Designing a minibinder against a DUF6795 domain-containing protein

The target is a DUF6795 domain-containing protein from Pseudomonadota.

Target sequence: MAKMVMFSAVSGKVLQDGKPVAGAVVEREFRWSWKSETGTDATQTDAQGVFKLPLIERSSFMGSVLPHEPNVRQTILIKHGGKTYKAWMFDKPNYKPEGEIGRPIVMTCRLEKEPTHHGDVFGICELN

Starting binder sequence: NDEEDEYYRQYDYIEEIEEEYQKFQQEIIERFFEAAASSGNPGDREEFIEIIAEALEQRRRFRRLRRQIRQELRNFNRQERERRRRRRRRR

Predicted starting complex, target first:
Amino acid sequence: MAKMVMFSAVSGKVLQDGKPVAGAVVEREFRWSWKSETGTDATQTDAQGVFKLPLIERSSFMGSVLPHEPNVRQTILIKHGGKTYKAWMFDKPNYKPEGEIGRPIVMTCRLEKEPTHHGDVFGICELN
Amino acid sequence: NDEEDEYYRQYDYIEEIEEEYQKFQQEIIERFFEAAASSGNPGDREEFIEIIAEALEQRRRFRRLRRQIRQELRNFNRQERERRRRRRRRR
Repeated sequence: MAKMVMFSAVSGKVLQDGKPVAGAVVEREFRWSWKSETGTDATQTDAQGVFKLPLIERSSFMGSVLPHEPNVRQTILIKHGGKTYKAWMFDKPNYKPEGEIGRPIVMTCRLEKEPTHHGDVFGICELN
Repeated sequence: NDEEDEYYRQYDYIEEIEEEYQKFQQEIIERFFEAAASSGNPGDREEFIEIIAEALEQRRRFRRLRRQIRQELRNFNRQERERRRRRRRRR
């Protein structure tokens, strides 16, 4: 059965004014249009401000048989000090590995920054 | 900021067309299972052909609409960056 990538693996670093942010909560969500499925996971930054989130895959027999347009709505939020920061907002139009930006997702997220577009991805994080 | 406001305006619109597309997808899946459960009837092949044709049409429609919305956002962002450059030159 064909596997469909909902969200590629993510690695990143959280900084504030050049200093690592330890213990920030990184919450990830995807919404898969085909199955009307929402999935979530979360992690925390370590002492160096580093976080990692694993690859998320799904499969569907009907998604392999019936034509449909891939659409996976992807969100990553960083929570720290009672504030929520938009790290990643993207609509993935494919199920390909590394199909978000064409390479591994490696982010540097500076909490003092305003969200903007980094290519087609909206958020505060620079994409390496 | 204006870029963020425009992003959320487009985001809400894509969400609306996505929800409509999701309802269609559930309906077409149900029709597929109904047709499969009645396999062996002379009309079953024609029903599957109709299901595939409708699915292809709606796939193209959703892809086109999403692409148009994203292009409008890119055009907006380009114009906003040009506006900021002109303001800097006047200083």

Every structure and outcome here comes from a computer's prediction of the interface, and none from a laboratory measurement.

1. Does Q25->K in the binder strengthen or weaken the complex with the target? It is predicted to weaken it greatly. In the parent, meaning the best design so far, Q25 on the first helix rests against the target's W34. The mutant has no reliable placement on the target, but a positive charge may suit this spot less than a neutral amide. The parent stays.

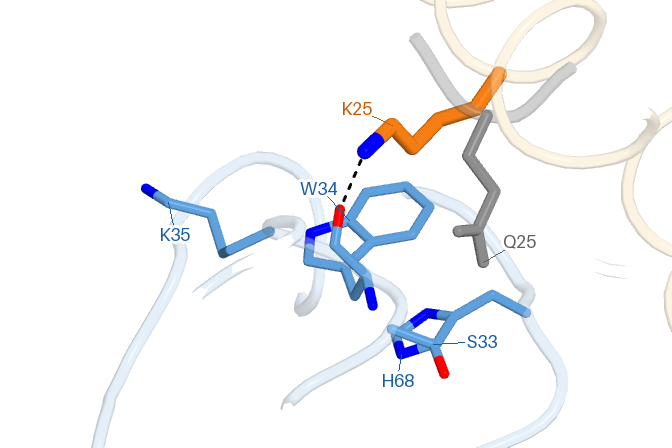
Q25->K near the target's S33, W34, K35 and H68, with the old side chain gray, the new one orange and target residues blue. Only one of the repeated predictions is pictured each time, with dashes for its possible hydrogen bonds; the text counts only contacts that most of the models share.

2. If you try E15->R with R59->L, what should you expect for binding? A steep predicted decline, with no dependable pose, so both are dropped. The parent's E15 forms a salt bridge with the target's R73, and R59, on the second helix, lies against the target's H68 and E69. Facing one arginine with another plausibly causes repulsion, though the leucine may contribute.

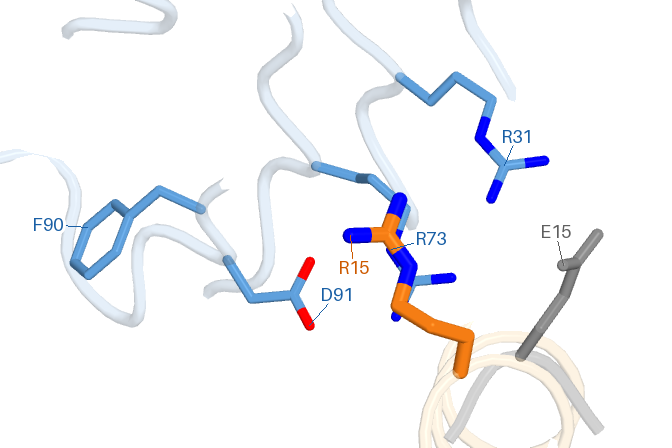
E15->R, overlaid on the earlier pose, with the target's R31, R73, F90 and D91.

3. May I ask whether R63->E loosens the binder's hold? Yes, the predicted hold is much reduced, and the parent stands. R63, on the second helix, packs against the target's E69 and pairs with its charge. The mutant's position is uncertain, but setting one carboxylate beside another probably turns attraction into repulsion.

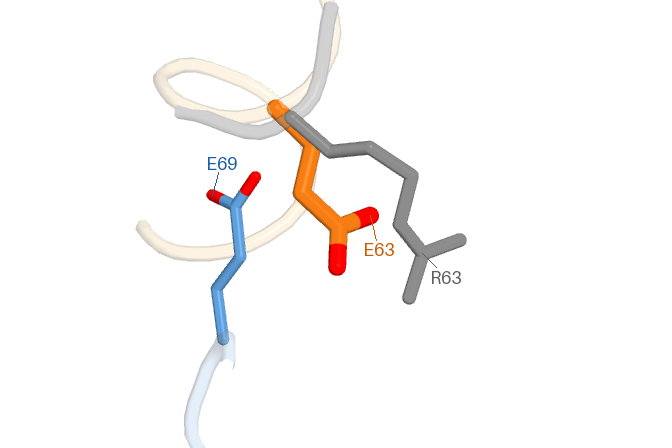
R63->E beside the target's E69.

4. Is binding enhanced by A55->G together with R63->Q? No, it is computed to be greatly diminished, with no convincing pose, and neither is kept. Glycine removes the methyl group that touches the target's P67 and tends to destabilize helices. Glutamine cannot form the parent's salt bridge to the target's E69. Either loss could be responsible.

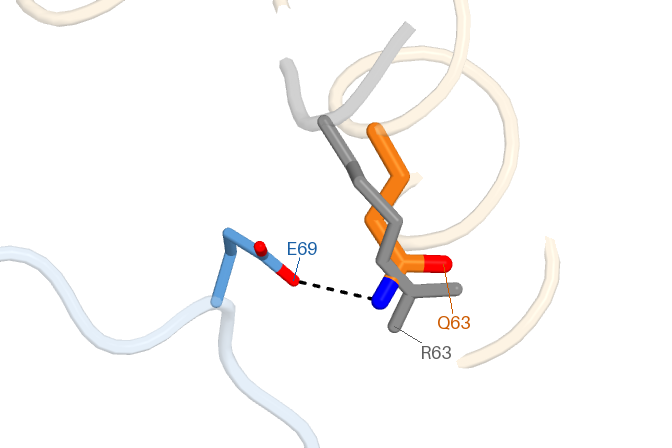
R63->Q beside the target's E69.

5. Would F32->L and N77->S make the binder better or worse? Far worse, by prediction, so the parent remains. F32, on the first helix, covers the target's hydrophobic M62, V65 and L66, while N77, on the second, hydrogen-bonds to the target's H117. Both replacements are smaller and might fall short of these partners, but the mutant yields no trustworthy structure to check.

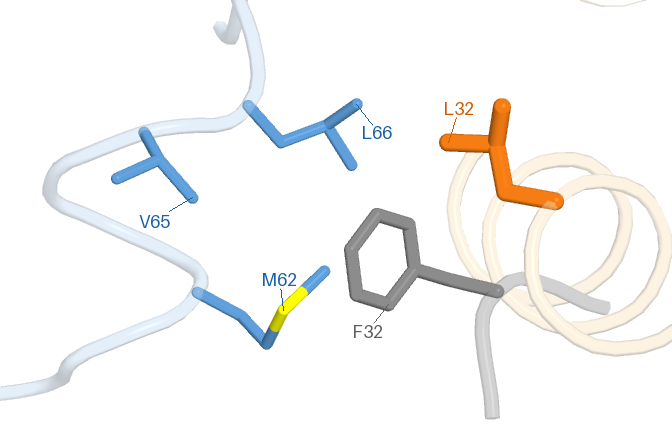
F32->L with the target's M62, V65 and L66.

6. Do Q22->A and Q25->Y strengthen or weaken the complex? They weaken it sharply in the prediction and are discarded. The parent's glutamines sit a helical turn apart, against the target's S33 and W34 respectively. Alanine gives up reach and polarity, and tyrosine may be too bulky. With the pose unresolved, neither can be singled out.

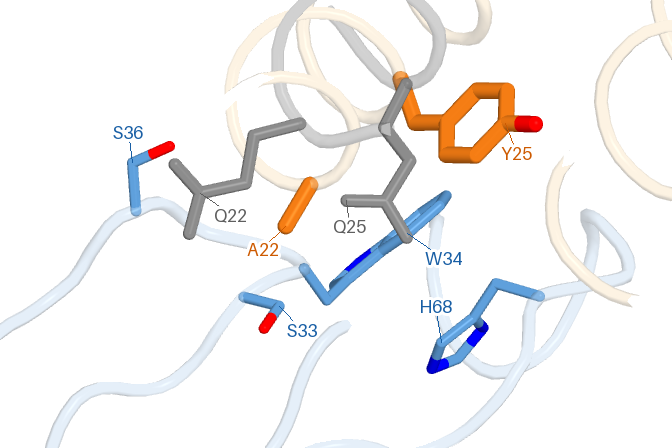
Q22->A and Q25->Y, overlaid on the earlier pose, with the target's S33, W34, S36 and H68.

7. What would you anticipate from R66->L? A large decline in predicted binding, leaving the parent in place. The binder's R66 reaches from the second helix into a target loop, where it forms a salt bridge with E69 and hydrogen bonds with N71 and the backbone of P70. It also packs against the target's P93. Leucine can make none of those polar bonds, which likely explains why no clear pose emerges.

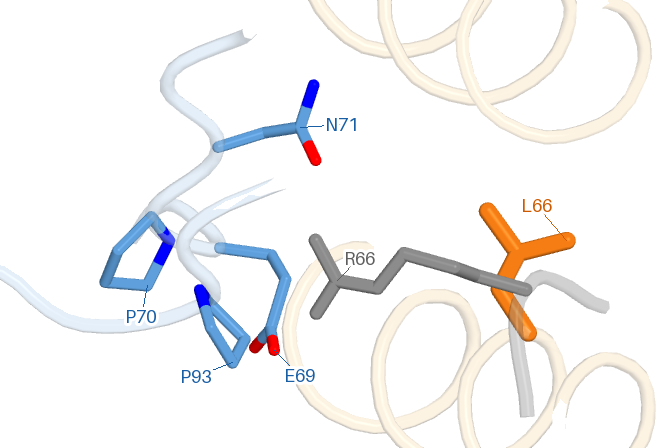
R66->L, overlaid on the earlier pose, with the target's E69, P70, N71 and P93.

8. Do Y11->W and F32->M reduce the binder's grip? No, the modelled grip becomes firmer, and this mutant is the new parent. Y11, on the first helix, touches only the target's R73. W11 adds a backbone hydrogen bond with that residue and spreads onto the target's T75, M89 and F90. M32 keeps only L66 of the target patch that phenylalanine covers.

Elsewhere, the binder's Y7 gains a hydrogen bond to the target's M89 backbone and I28 meets the target's L66, while E4 loses its salt bridge to the target's K86 and Q22 its packing on the target's S33. The broader indole ring is an appealing explanation, but neither mutation is tested alone.

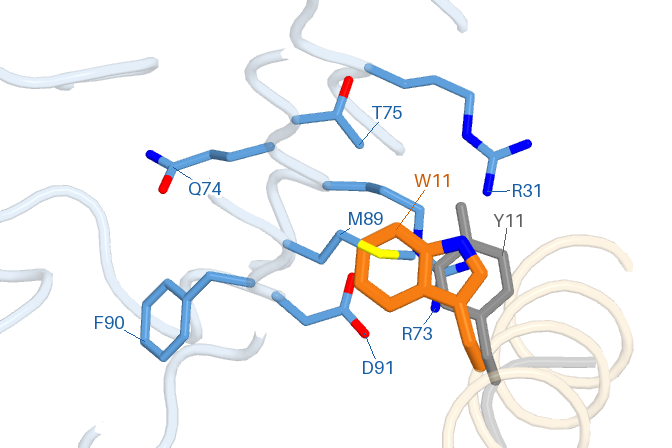
Y11->W among the target's R73, T75, M89, F90 and neighboring residues.

9. Does Q22->E enhance binding? No, predicted binding falls a long way, and the mutation is set aside. In this parent, Q22 hydrogen-bonds to the target's S36. Glutamate has nearly the same shape, but is charged and cannot donate a hydrogen bond. Either difference could matter, as the mutant cannot be placed with any certainty.

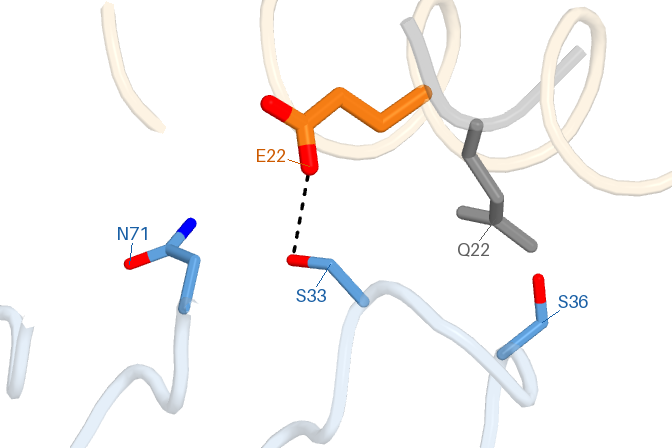
Q22->E with the target's S33, S36 and N71.

10. Suppose you make E3->V and A55->R: is the binder better or worse? It is predicted to be much worse, without a credible pose, and the parent stays. E3, at the start of the first helix, hydrogen-bonds to the target's T116 and packs against T116 and H117. Valine cannot make that side-chain bond, and arginine may crowd the place where A55 meets the target's P67.

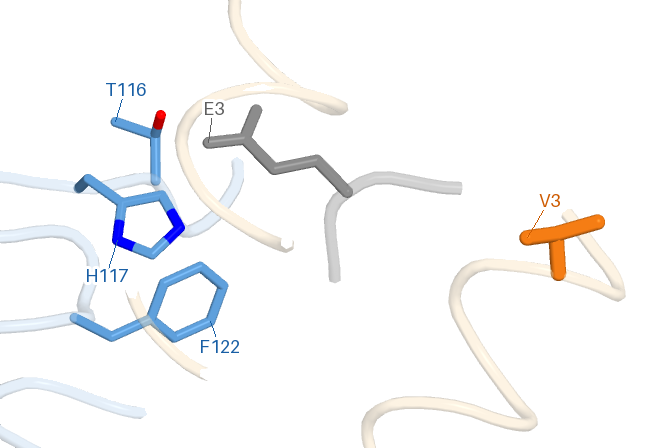
E3->V, overlaid on the earlier pose, with the target's T116, H117 and F122.

11. Is the complex strengthened or weakened by Y7->F with R66->S? It is heavily weakened in the prediction, and the pair is not adopted. The parent's Y7 lies against the target's M89, H117 and F122 and hydrogen-bonds to the M89 backbone. Phenylalanine drops the hydroxyl, while serine is probably too short for R66's bonds to the target's E69, P70 and N71. No reliable pose shows which loss matters.

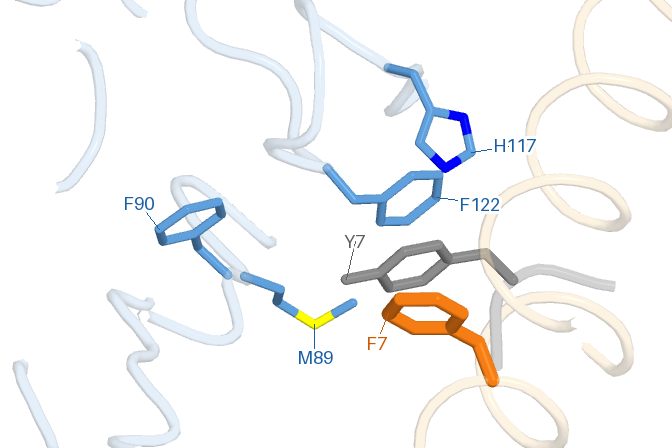
Y7->F with the target's M89, F90, H117 and F122.

12. If you try Y7->F alone, what do you expect? An improvement in predicted binding, making this the parent. F7 loses the hydrogen bond to the target's M89 backbone but still packs against M89, H117 and F122, and the binder's E3 gains a hydrogen bond to the target's H117. The ring apparently matters more than the hydroxyl in this largely nonpolar site. That points to R66->S as the trouble in the previous mutant.

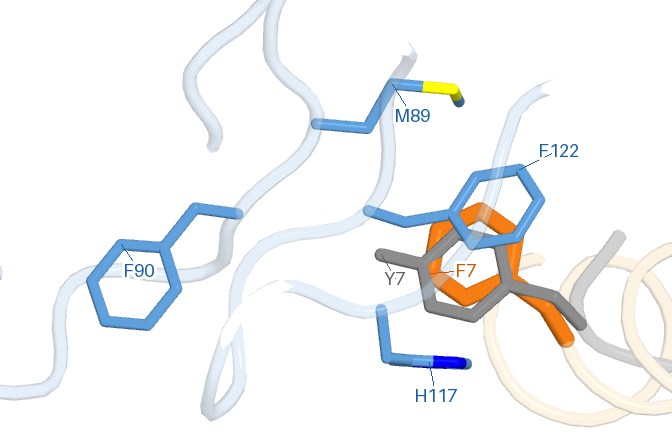
Y7->F against the target's M89, F90, H117 and F122.

13. With F7 in place, does Q22->E reduce the hold on the target? Yes, the computed hold is again far weaker and the pose uncertain, so Q22 stays. It still hydrogen-bonds to the target's S36 in the parent, and the repeated result suggests a preference for the neutral amide here.

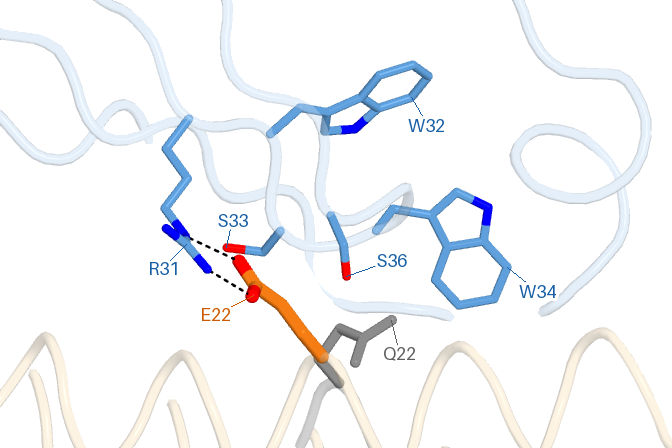
Q22->E with the target's W32, S33, W34 and S36.

14. Is binding enhanced by E18->I and Q25->S? No, it is predicted to be severely diminished, and both are left behind. The parent's E18, midway along the first helix, hydrogen-bonds to the target's S33 and N71, which an isoleucine side chain cannot do. Serine may not reach the target's W34 as Q25 does. Without a settled pose, both explanations remain guesses.

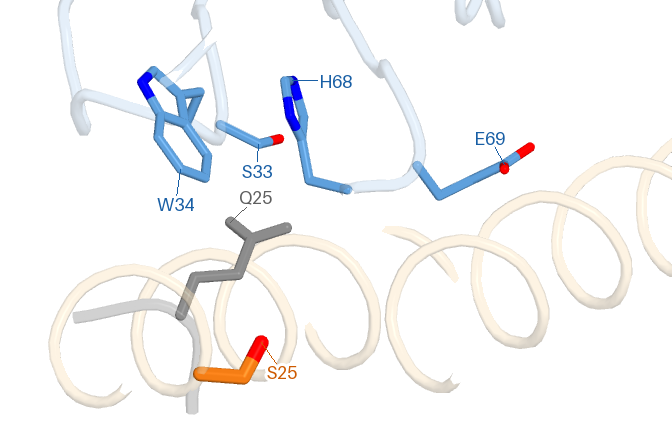
Q25->S, overlaid on the earlier pose, with the target's S33, W34, H68 and E69.

15. Hypothetically, would E3->F with E18->I make a better or worse binder? A much worse one, the prediction says, with no clear placement, so the parent is kept. E3 hydrogen-bonds to the target's T116 and H117, and E18 to the target's S33 and N71. Hydrophobic replacements forfeit side-chain bonds at both sites, and their separate costs are unknown.

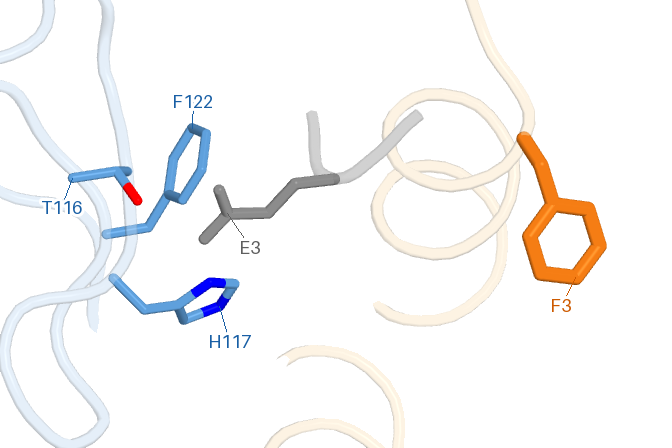
E3->F, overlaid on the earlier pose, with the target's T116, H117 and F122.

16. Do A36->M and R59->A strengthen or weaken the complex? They are predicted to strengthen it, and both are carried forward. A36, on the first helix, has no lasting contact, whereas M36 reaches the target's F61 and M62. A59 still touches the target's H68 and E69 but gives up R59's contact with P67.

The binder's E18 shifts its packing from the target's N71 to S33, and Q22 now packs against that serine and hydrogen-bonds to its backbone. Added hydrophobic contact and a less crowded loop could both help, and the pair does not separate them.

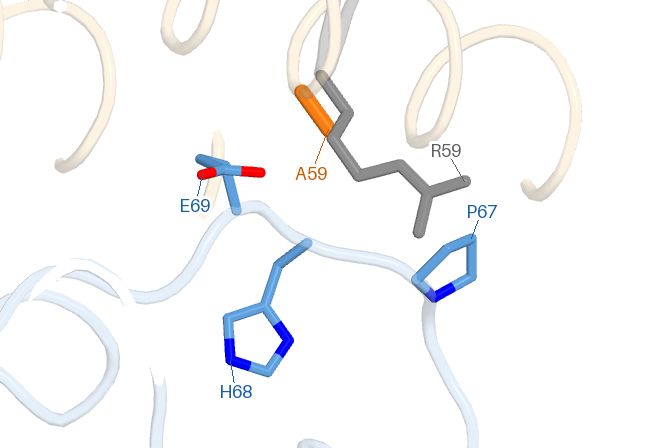
R59->A beside the target's P67, H68 and E69.

17. What outcome would you expect from E18->L with I52->L? A large predicted decline and no dependable pose, so neither is retained. E18 now rests against the target's S33, and I52, on the second helix, against the target's P67. The first mutation removes polarity and the second only moves a branch, but these modest contacts do not explain so large a drop.

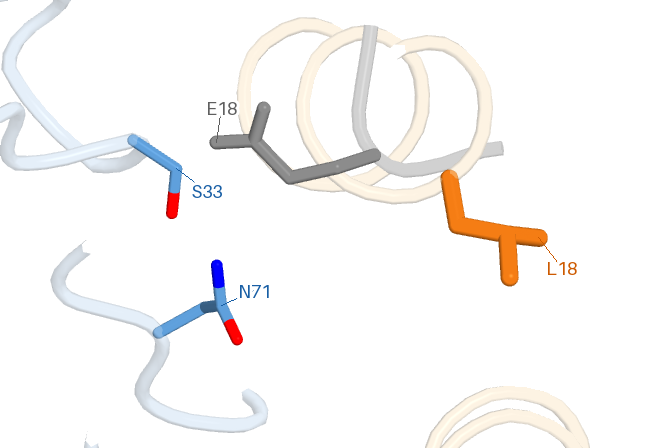
E18->L, overlaid on the earlier pose, with the target's S33 and N71.

18. Might A59->M and N77->A reduce the binder's hold? Yes, the predicted hold is reduced, and the parent stays. M59 adds the target's P67 to its contacts with H68 and E69, while A77 touches the target's H117 without the hydrogen bond that N77 makes.

The binder's E18 and R66 gain packing against the target's N71, but F62 loses it, and M36 leaves the target's F61 and M62. A bulkier residue 59 may nudge the binder off that patch, though the missing hydrogen bond could also be responsible.

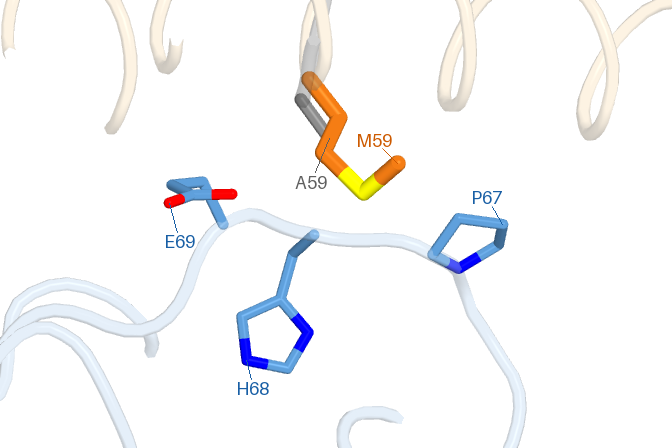
A59->M beside the target's P67, H68 and E69.

The best design overall is mutant 16, which carries Y7->F, Y11->W, F32->M, A36->M and R59->A. It is predicted to bind far better than the starting design, and its interface is modelled with confidence.

Final binder sequence: NDEEDEFYRQWDYIEEIEEEYQKFQQEIIERMFEAMASSGNPGDREEFIEIIAEALEQARRFRRLRRQIRQELRNFNRQERERRRRRRRRR

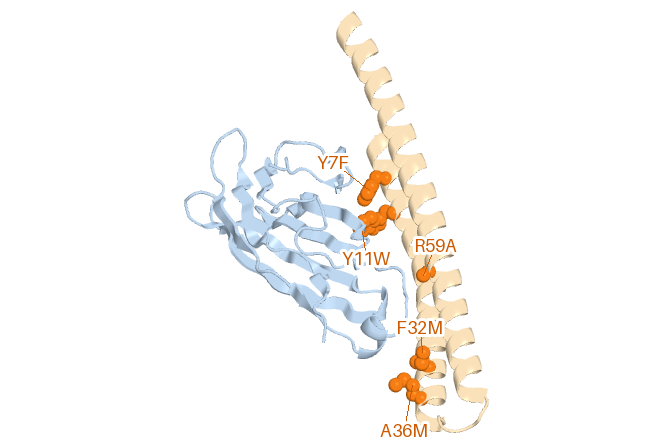
The whole final complex, with the target pale blue, the binder pale orange and side chains that differ from the start as orange spheres.

For this target, the predictions favor hydrophobic side chains toward both ends of the binder's first helix. F7 and W11 cover the target's strands around M89, with phenylalanine preferred to tyrosine at 7. M32 and M36 meet the target's F61, M62 and L66, although each arrives alongside another mutation. Between them, the predictions favor neutral Q22 and Q25 beside the target's S33, W34 and S36. The best design also keeps E3 for hydrogen bonds to the target's T116 and H117, E15 for salt bridges to its R31 and R73, and polar E18 near its S33.

On the second helix, the predictions favor arginines at 63 and 66 facing the target's E69. With less certainty, they favor small alanines at 55 and 59 against the target loop from P67 to E69, and N77 as a hydrogen-bonding partner for the target's H117.

The clearest things to avoid, by prediction, are glutamate at binder position 22 or 63, lysine at 25, and loss of the arginine at 66. Hydrophobic replacements for E3 or E18 and charge reversal at E15 also look unfavorable, though that evidence comes only from paired mutations.